# Fitting a nanobody to a charged helical surface

How does a binder grip a surface where acids and bases crowd around a few nonpolar side chains? This site on LALA0S01e10594g1_1, a protein from the yeast Lachancea, poses that problem across its helices and an adjoining loop. Covering a charged group costs it water, so a binder must offer something in return.

Target sequence: MPLAANVALLMLQIVLYRQQELSHGEKGGKLNELLVDPVVDEVVLDRFTNHRIVKLYAPELEKVRLRTMKKEVADLFSAGLPDKNLPVTVITLANHFYYTRINELEKDQIPKINRQMVNFVEQQEQQEQDHKIETP

Starting nanobody: QVQLQESGGGLVQPGGSLRLSCIASGRKGYIYLMGWFRQVPGKERTFVSGINIRTDSPYYVNSVKGRFTISRDRAKNTVYLQMNSLKPEDTAVYYCAARNFEEFTRYWGQGTQVTVSS

This is the structural model for those sequences.
Amino acid sequence: MPLAANVALLMLQIVLYRQQELSHGEKGGKLNELLVDPVVDEVVLDRFTNHRIVKLYAPELEKVRLRTMKKEVADLFSAGLPDKNLPVTVITLANHFYYTRINELEKDQIPKINRQMVNFVEQQEQQEQDHKIETP
Amino acid sequence: QVQLQESGGGLVQPGGSLRLSCIASGRKGYIYLMGWFRQVPGKERTFVSGINIRTDSPYYVNSVKGRFTISRDRAKNTVYLQMNSLKPEDTAVYYCAARNFEEFTRYWGQGTQVTVSS
């Protein structure tokens, strides 16, 4: 079963921060390596399972084991990105789930706001047609 | 276990080209990432390029981007590194690496020498 977008985003953000920590003080290129092949260790597991968002919104994930955490991250990489022109990294995957989650949060409000905005634009267009305008 | 065998190294003049190959065998059904590292004597092994073999998405470090191309042959379970416009600083032992879902350990080949010299 695929992870919900907000859970995937949290997981990838924790992973990203961990890779930045692990690359600190290393020679150039280490972070680049870790972004495509991240280390998922007990620190990642502990930060994820103890995170307030997990406790509040996904308590069933508080007991996941390290092997499961590694598999979930690997599954995200294997699924990849809709945009095939982008490299698959911790960052690009996190961005994908960030925008996926934003779209989910807006789906109930978008039809209401769009109807109001369309009505407003149509009223403005009628007023502009009554005052002849040049098109660009 | 996964076994990796590199080939294609050699001696080449600056500006020349080489194509490295890496054949994967053994329990390769769960490999999701393959790539190339290189090592200059006295220095640590450093990442060069990788390919997500589930999505065919390549990745390159900046120092080789535009000069090196990673690709694969699905039928032969082989990953290639085409190295063009080679420079003396590309001189190193090149190692193939792989990671799988099952064990999460990184597997290494034995290395192939690339020497770029006049």
């Amino acid at each position: 079963m695929p992870l919900a977008a907000n859970v995937a985003l949290l997981m990838l953000q924790i992973v990203l921060y961990r890779q930045q920590e692990l690359s600190h003080g290393e020679k150039g290129g280490k972070l680049n390596e870790l972004l495509v092949d991240p280390v998922v260790d007990e620190v990642v597991l502990d930060r994820f399972t103890n995170h307030r968002i997990v406790k509040l919104y996904a308590p069933e994930l508080e007991k996941v084991r390290l092997r499961t955490m590694k598999k979930e991250v690997a599954d995200l990489f294997s699924a990849g990105l809709p945009d095939k022109n982008l490299p698959v990294t911790v960052i690009t995957l996190a961005n994908h789930f960030y925008y996926t989650r934003i779209n989910e949060l807006e789906k109930d409000q978008i039809p209401k706001i769009n109807r109001q905005m369309v009505n407003f634009v149509e009223q403005q267009e009628q007023q502009e047609q009554d005052h002849k305008i040049e098109t660009p | 276990q996964v076994q990796l065998q590199e080939s294609g190294g050699g001696l080449v003049q600056p500006g020349g080209s080489l194509r490295l190959s890496c054949i994967a065998s053994g329990r390769k059904g769960y490999i999701y990432l393959m790539g190339w590292f290189r090592q200059v004597p006295g220095k640590e092994r450093t990442f060069v390029s990788g390919i997500n073999i589930r999505t065919d998405s390549p990745y390159y470090v900046n120092s080789v981007k535009g000069r090196f191309t990673i690709s694969r042959d699905r039928a032969k379970n082989t990953v290639y590194l085409q190295m063009n416009s080679l420079k003396p600083e590309d001189t190193a032992v090149y190692y193939c690496a792989a990671r799988n879902f099952e064990e999460f350990t990184r597997y290494w080949g034995q290395g192939t020498q690339v020497t770029v010299s006049s």

The structures and binding effects described here are computed, not measured. Numbering runs sequentially along each chain, without an antibody numbering scheme. Target residues are always identified as such; all others belong to the nanobody, whose binding loops are CDR1, CDR2 and CDR3. Each round mutates the running best, initially the starting design, and is compared with it.

## Round 1

Are Ser57 to Asn, Pro58 to Thr and Phe104 to Met together favourable for binding?

No, they are predicted to be very unfavourable. Ser57 normally hydrogen-bonds to the backbone of target Leu86 and Val88, Pro58 grazes target Pro87, and Phe104 rests against target Lys70 and Lys71. The variant cannot be placed reliably, so its contacts are unknown.

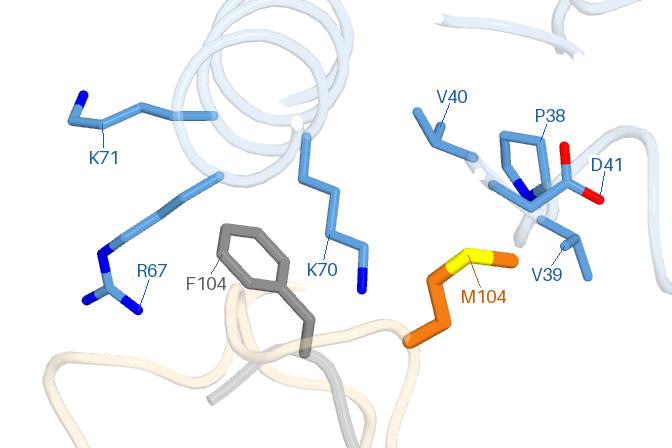
Phe104 to Met near target Lys70 and Lys71, laid onto the earlier pose, with the old side chain gray, the new one orange and target residues blue. These views use one predicted model apiece and draw its polar contacts as dashes; the description keeps to bonds found in a majority of the models.

## Round 2

Is weaker binding predicted with Pro58 to Thr, Phe101 to Arg and Phe104 to Met?

Yes, much weaker binding is predicted. CDR3 gives up two aromatic rings, including that of Phe101 against target Ala74. Lost packing may be responsible, but no dependable structure emerges to show it.

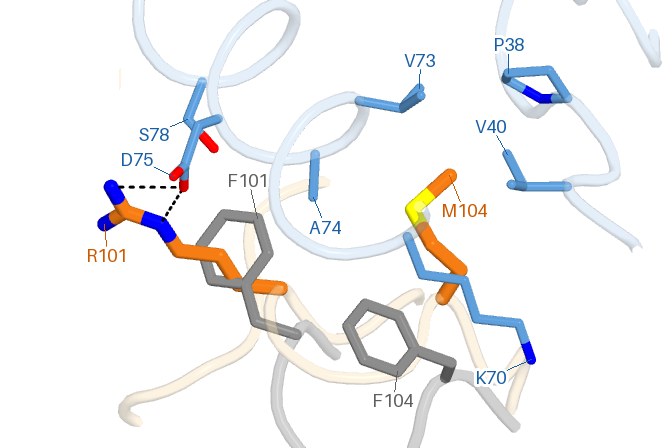
Phe104 to Met and Phe101 to Arg, with target Lys70, Ala74 and Asp75.

## Round 3

In what direction, if any, would Thr55 to Gly, Ser57 to Asn and Phe104 to Met move binding?

Sharply downward, in the prediction. Thr55 only brushes target residues Phe77 to Gly80 and Val88, but glycine could loosen CDR2 just as its hydrogen-bonding serine is replaced. The variant's position is too uncertain to confirm this.

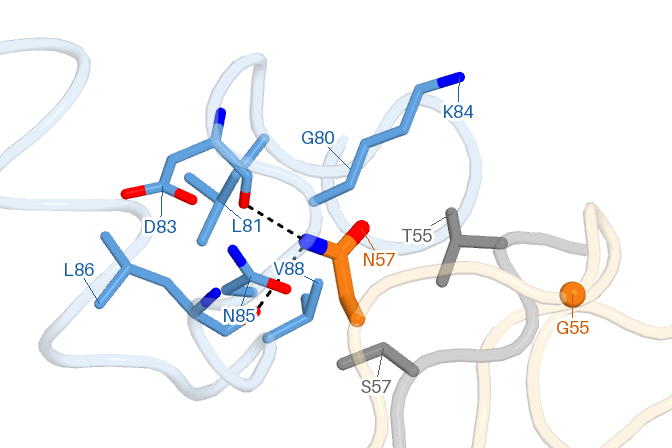
Ser57 to Asn and Thr55 to Gly beside target Gly80, Leu86 and Val88.

## Round 4

Is combining Tyr32 to Arg, Asn52 to Tyr and Phe104 to Tyr favourable or unfavourable?

Unfavourable, as modelled. Arg32 trades packing against target Ala74 for a salt bridge with target Asp37. Where Asn52 hydrogen-bonds to the backbone of target Phe77, Tyr52 bonds to that of target Val36 and leans on both residues. Tyr104 keeps target Lys70 but exchanges target Lys71 for Val39, and Glu102 loses its backbone hydrogen bond to target Arg67. The new contacts apparently fail to repay those surrendered.

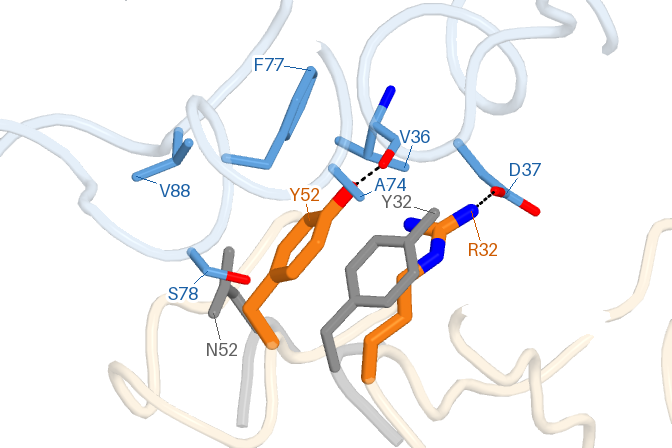
Asn52 to Tyr and Tyr32 to Arg, with target Val36, Asp37, Ala74 and Phe77.

## Round 5

Is poorer binding predicted from Ile53 to Leu, Phe101 to Arg and Glu103 to Asp?

No, better binding is predicted, and all three mutations enter the running best. Arg101 leaves target Ala74 and forms a salt bridge with target Asp75, although it also approaches the positive charge of target Lys71. Position 53 has no stable contact before or after, Asp103 now just reaches target Arg67, and Arg99 loses its packing against target Asp37. The new salt bridge may help, but its effect is not isolated.

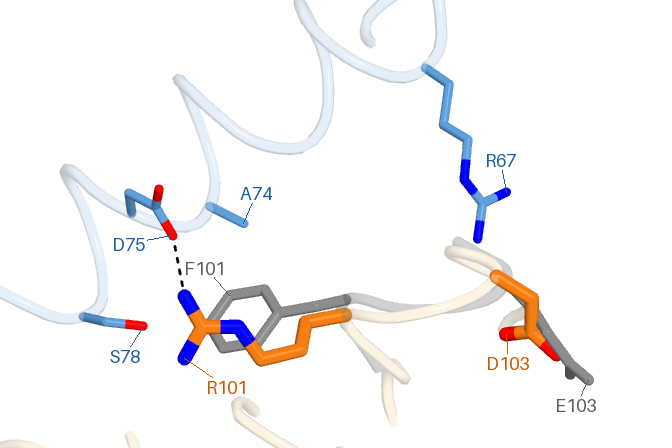
Phe101 to Arg and Glu103 to Asp, with target Arg67, Ala74 and Asp75.

## Round 6

Which way, if any, would Asp103 to Gln and Phe104 to Glu shift binding?

Far downward, by computation, with no trustworthy pose. Asp103 has little contact to lose, which casts suspicion on position 104. An acid might seem suited to target Lys70 and Lys71, but lysines also have long hydrocarbon stems, which a ring probably covers better.

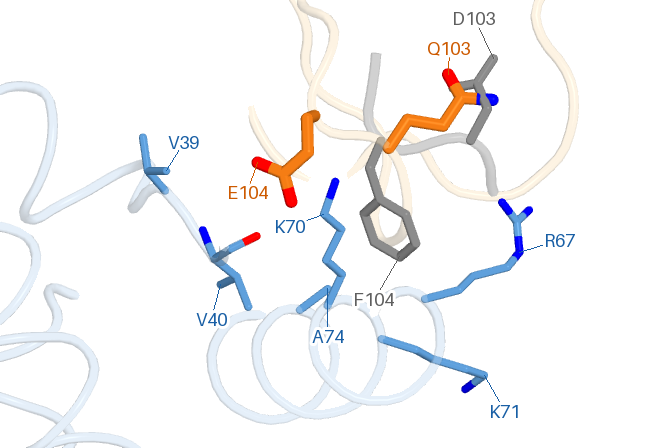
Phe104 to Glu and Asp103 to Gln, overlaid on the earlier pose near target Arg67, Lys70 and Lys71.

## Round 7

Do Asn52 to Gln, Thr55 to Tyr and Ser57 to Leu favour binding?

They are predicted to disfavour it strongly. All three CDR2 side chains grow, and leucine's cannot make the serine's hydrogen bonds. Crowding against the target backbone is plausible, though the new arrangement is unresolved.

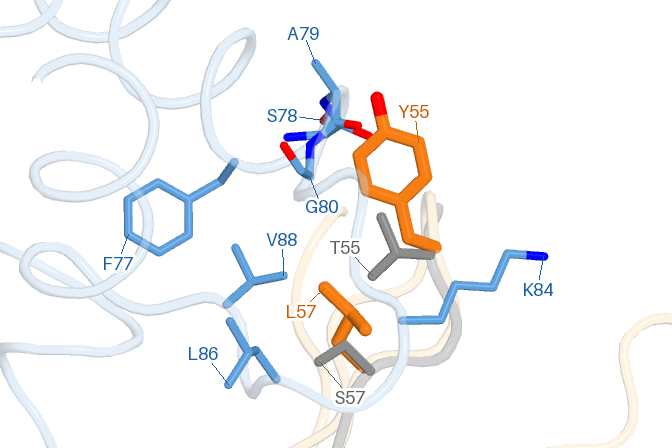
Thr55 to Tyr and Ser57 to Leu, overlaid on the earlier pose near target Phe77, Leu86 and Val88.

## Round 8

Is a variant with Leu33 to Met and Phe104 to Asn expected to bind less well?

Yes, a large loss is predicted. Leu33 of CDR1 lies against target Asp37, and methionine is more flexible, while the small, polar Asn104 offers the target lysines less surface. Either could matter, since no reliable complex is found.

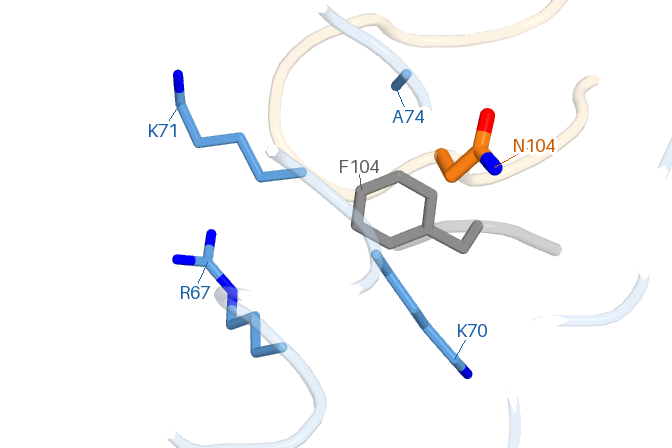
Phe104 to Asn among target Arg67, Lys70, Lys71 and Ala74.

## Round 9

Where would Leu33 to Thr, Arg54 to Asn and Thr55 to Ile take binding?

Steeply downward, as modelled. Shorter side chains at 33 and 54 may no longer reach target Asp37 and Ser78, respectively, and isoleucine puts a nonpolar group at the edge of the interface. No settled pose is available to check this.

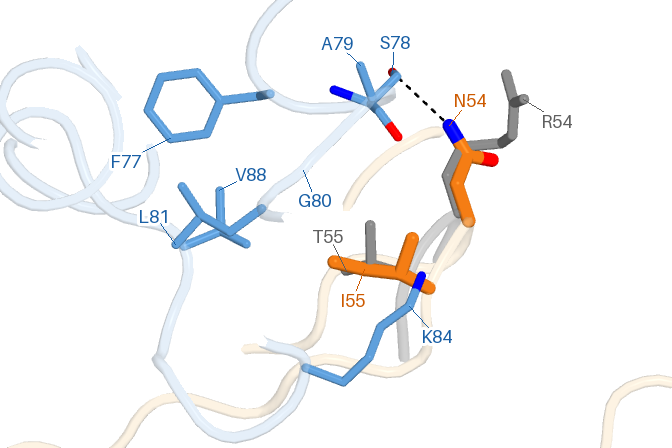
Thr55 to Ile and Arg54 to Asn beside target Phe77, Ser78 and Gly80.

## Round 10

Is pairing Tyr59 to Phe with Arg101 to Asn favourable or unfavourable?

Favourable, in the prediction, and both mutations are carried forward. Phe59 loses the hydroxyl's hydrogen bond to target Asn32 but still nestles against target Asn32, Val36, Pro87 and Thr89. Asn101 only skims target Lys71, shedding both the nearby like charge and the salt bridge to target Asp75. Relief of repulsion or easier burial of the ring could explain the gain; the two lost polar bonds appear dispensable.

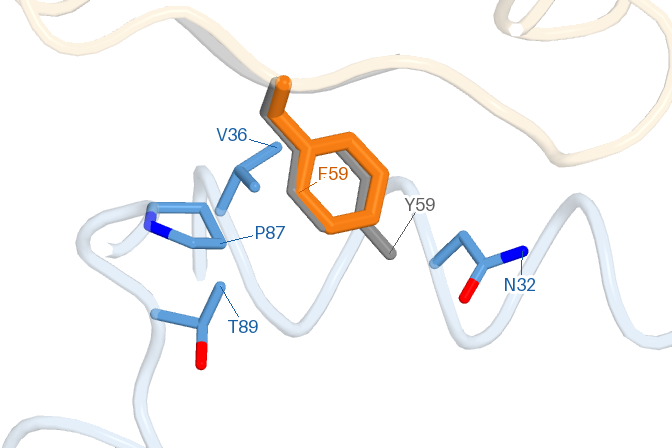
Tyr59 to Phe against target Asn32, Val36, Pro87 and Thr89.

## Round 11

Are Thr55 to Gly, Pro58 to Thr and Asn101 to Arg expected to weaken binding?

Yes, the expected drop is large, and the variant lacks a credible pose. All three original residues touch the target only lightly, so contacts explain little. Adding glycine and removing proline may make CDR2 too mobile.

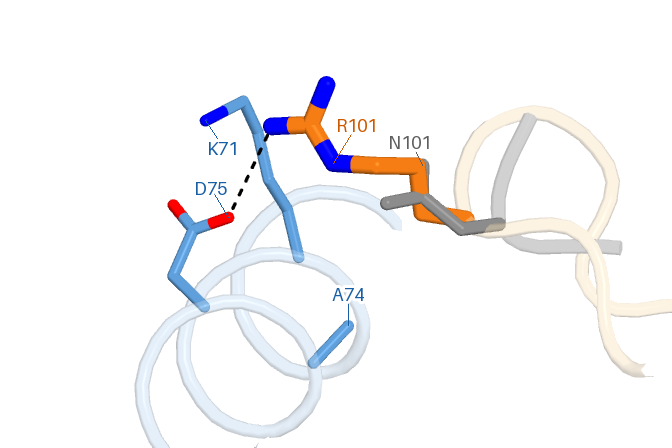
Asn101 to Arg near target Lys71, Ala74 and Asp75.

## Round 12

In what direction would Asn52 to Phe, Ser57 to Asn and Arg99 to Gly move binding?

Downward, by a wide predicted margin. Glycine cannot reproduce Arg99's salt bridge with target Asp37, and both CDR2 residues that bond to the target backbone change. With the docking uncertain, their shares cannot be separated.

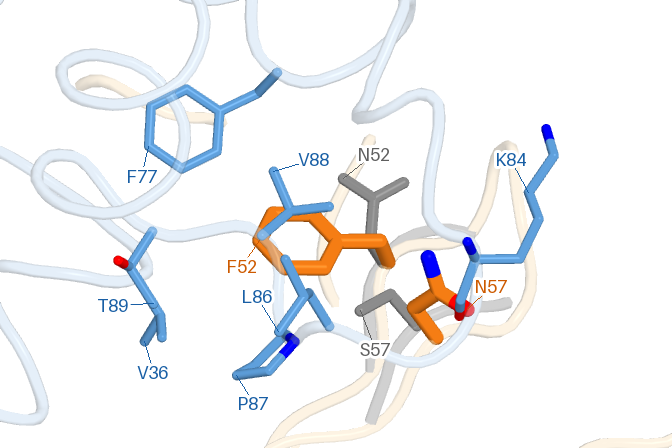
Asn52 to Phe and Ser57 to Asn, overlaid on the earlier pose near target Phe77, Leu86 and Val88.

## Round 13

Are Ser57 to Asn, Phe59 to Tyr and Phe104 to Leu favourable or unfavourable?

Strongly unfavourable, as computed. Asn57 bonds to the backbone of target Asp83, Lys84 and Leu86 but loses the bond to target Val88. Tyr59 regains its bond to target Asn32, Leu104 still meets target Lys70 and Lys71, and Tyr30 and Tyr32 pick up target Ser78. These contacts do not readily explain the loss: a busier interface need not be a better one.

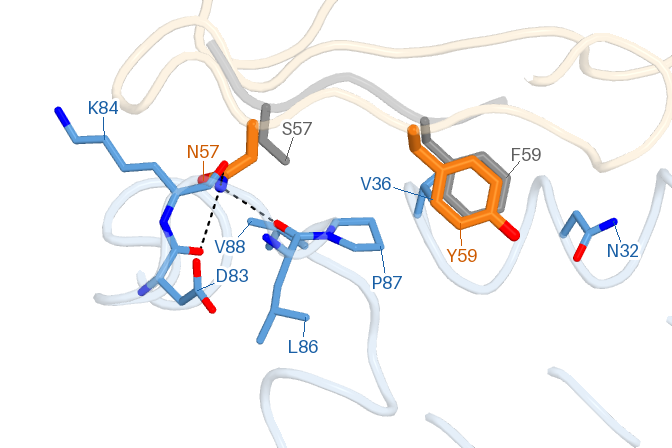
Phe59 to Tyr and Ser57 to Asn, with target Asn32, Asp83, Lys84 and Leu86.

## Round 14

Would Arg54 to Ser, Phe104 to Glu and Arg106 to Gln be predicted to reduce binding?

Yes, far weaker binding is predicted, with no convincing placement. Arg106 forms salt bridges with target Glu33 and Asp37, which neutral glutamine cannot do. Removing two positive charges and adding a negative one probably suits this acidic patch poorly.

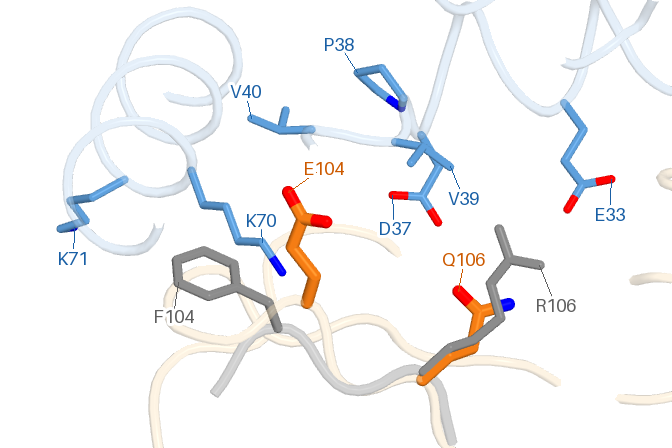
Arg106 to Gln and Phe104 to Glu, overlaid on the earlier pose near target Glu33, Asp37 and Lys70.

## Round 15

Which way would Leu33 to Glu, Ser57 to Asn and Phe104 to Leu push binding?

A long way down, in the prediction. Glu33 puts an acid where leucine meets target Asp37, inviting repulsion, though its actual placement is unclear. The other two mutations also feature in the loss of round 13, so charge need not be the cause.

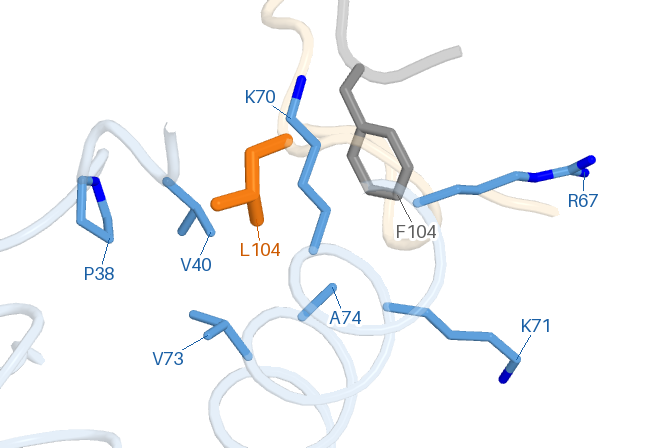
Phe104 to Leu near target Lys70, Lys71 and Ala74.

## Round 16

Is the set of Tyr32 to Phe, Thr55 to Gln and Phe59 to Trp favourable?

It is modelled as highly unfavourable. Tryptophan may overfill the space by target Val36 and Pro87 that accepts phenylalanine or tyrosine. Without a firm pose, the missing hydroxyl at 32 and the longer side chain at 55 remain suspects too.

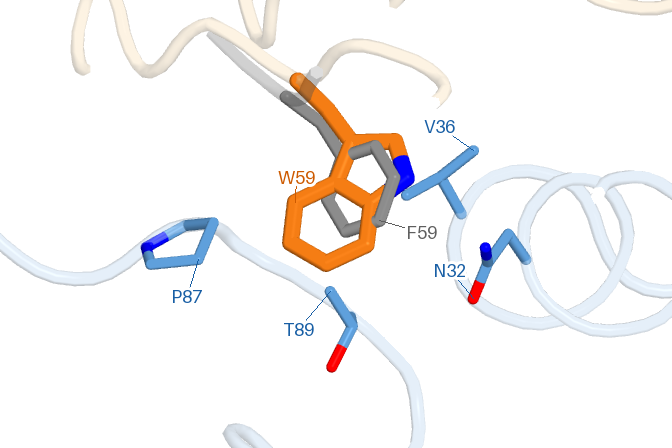
Phe59 to Trp among target Asn32, Val36, Pro87 and Thr89.

## Round 17

Is a variant with Ile31 to Leu and Ser57 to Asn expected to bind less well than the running best?

Yes, much poorer binding is predicted. Position 31 makes no lasting target contact in either form. Asn57 still rests on target Val88, but its hydrogen bonds go to the backbone of target Lys84 and Leu86 instead of target Leu86 and Val88. This suggests that serine's short reach matters, although an indirect effect of Leu31 is possible.

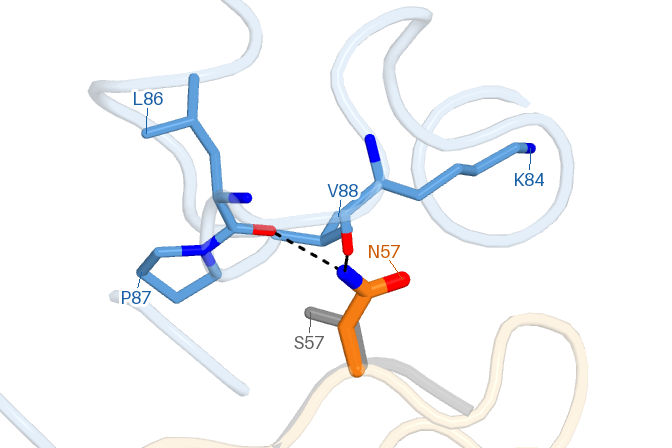
Ser57 to Asn beside target Lys84, Leu86, Pro87 and Val88.

## Round 18

In what direction, if any, would Leu33 to Phe, Thr55 to Gln and Arg99 to Gly move binding?

Sharply downward, by computation. Two partners of target Asp37 change, one becoming bulkier and the other losing its side chain, while Gln55 adds length in CDR2. Poorer accommodation of that acid is a reasonable guess, but the variant's contacts cannot be established.

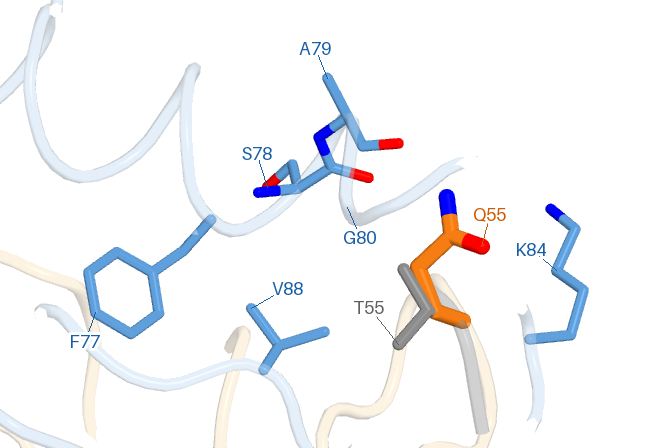
Thr55 to Gln, overlaid on the earlier pose near target Phe77, Ser78, Gly80 and Val88.

## What does this target want from a binder?

The best design overall comes from round 10 and differs from the start by Ile53 to Leu, Tyr59 to Phe, Phe101 to Asn and Glu103 to Asp. It is predicted to bind better than the starting nanobody, and its interface is modelled with moderate confidence.

Final sequence: QVQLQESGGGLVQPGGSLRLSCIASGRKGYIYLMGWFRQVPGKERTFVSGINLRTDSPFYVNSVKGRFTISRDRAKNTVYLQMNSLKPEDTAVYYCAARNNEDFTRYWGQGTQVTVSS

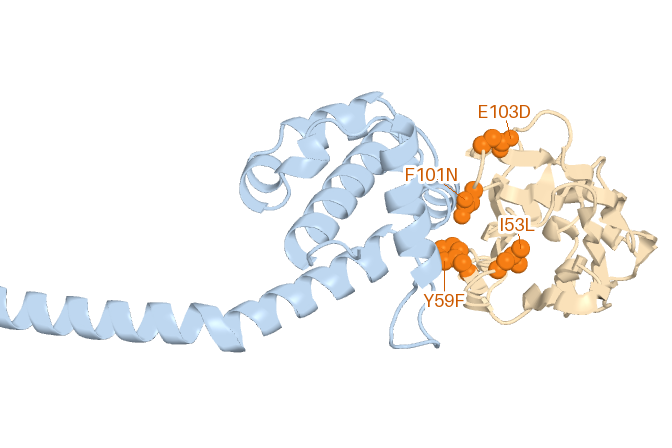
The final complex, with the target pale blue, the nanobody pale orange and side chains that differ from the start as orange spheres.

Because every round combines mutations, preferences at single positions are inferences. The predictions favour small polar residues facing the target backbone: Asn52 at target Phe77, and especially Ser57 at target Leu86 and Val88. They favour positive charge from Arg99 and Arg106 at the acidic patch of target Glu33 and Asp37, with Leu33 alongside. Phenylalanine suits position 59, by target Val36 and Pro87, and position 104, across target Lys70 and Lys71. Tyr32 and Arg54 add packing, as do the untested framework residues Phe37 and Phe47.

The predicted gains leave this core largely intact, keeping the ring at 59 and adjusting the peripheral positions 53, 101 and 103, with a neutral residue ending up beside target Lys71. The predictions argue against enlarging or loosening CDR2 where it meets the target, removing the arginines that face target acids, or replacing Phe104, even with an acid that seems to complement the neighbouring lysines.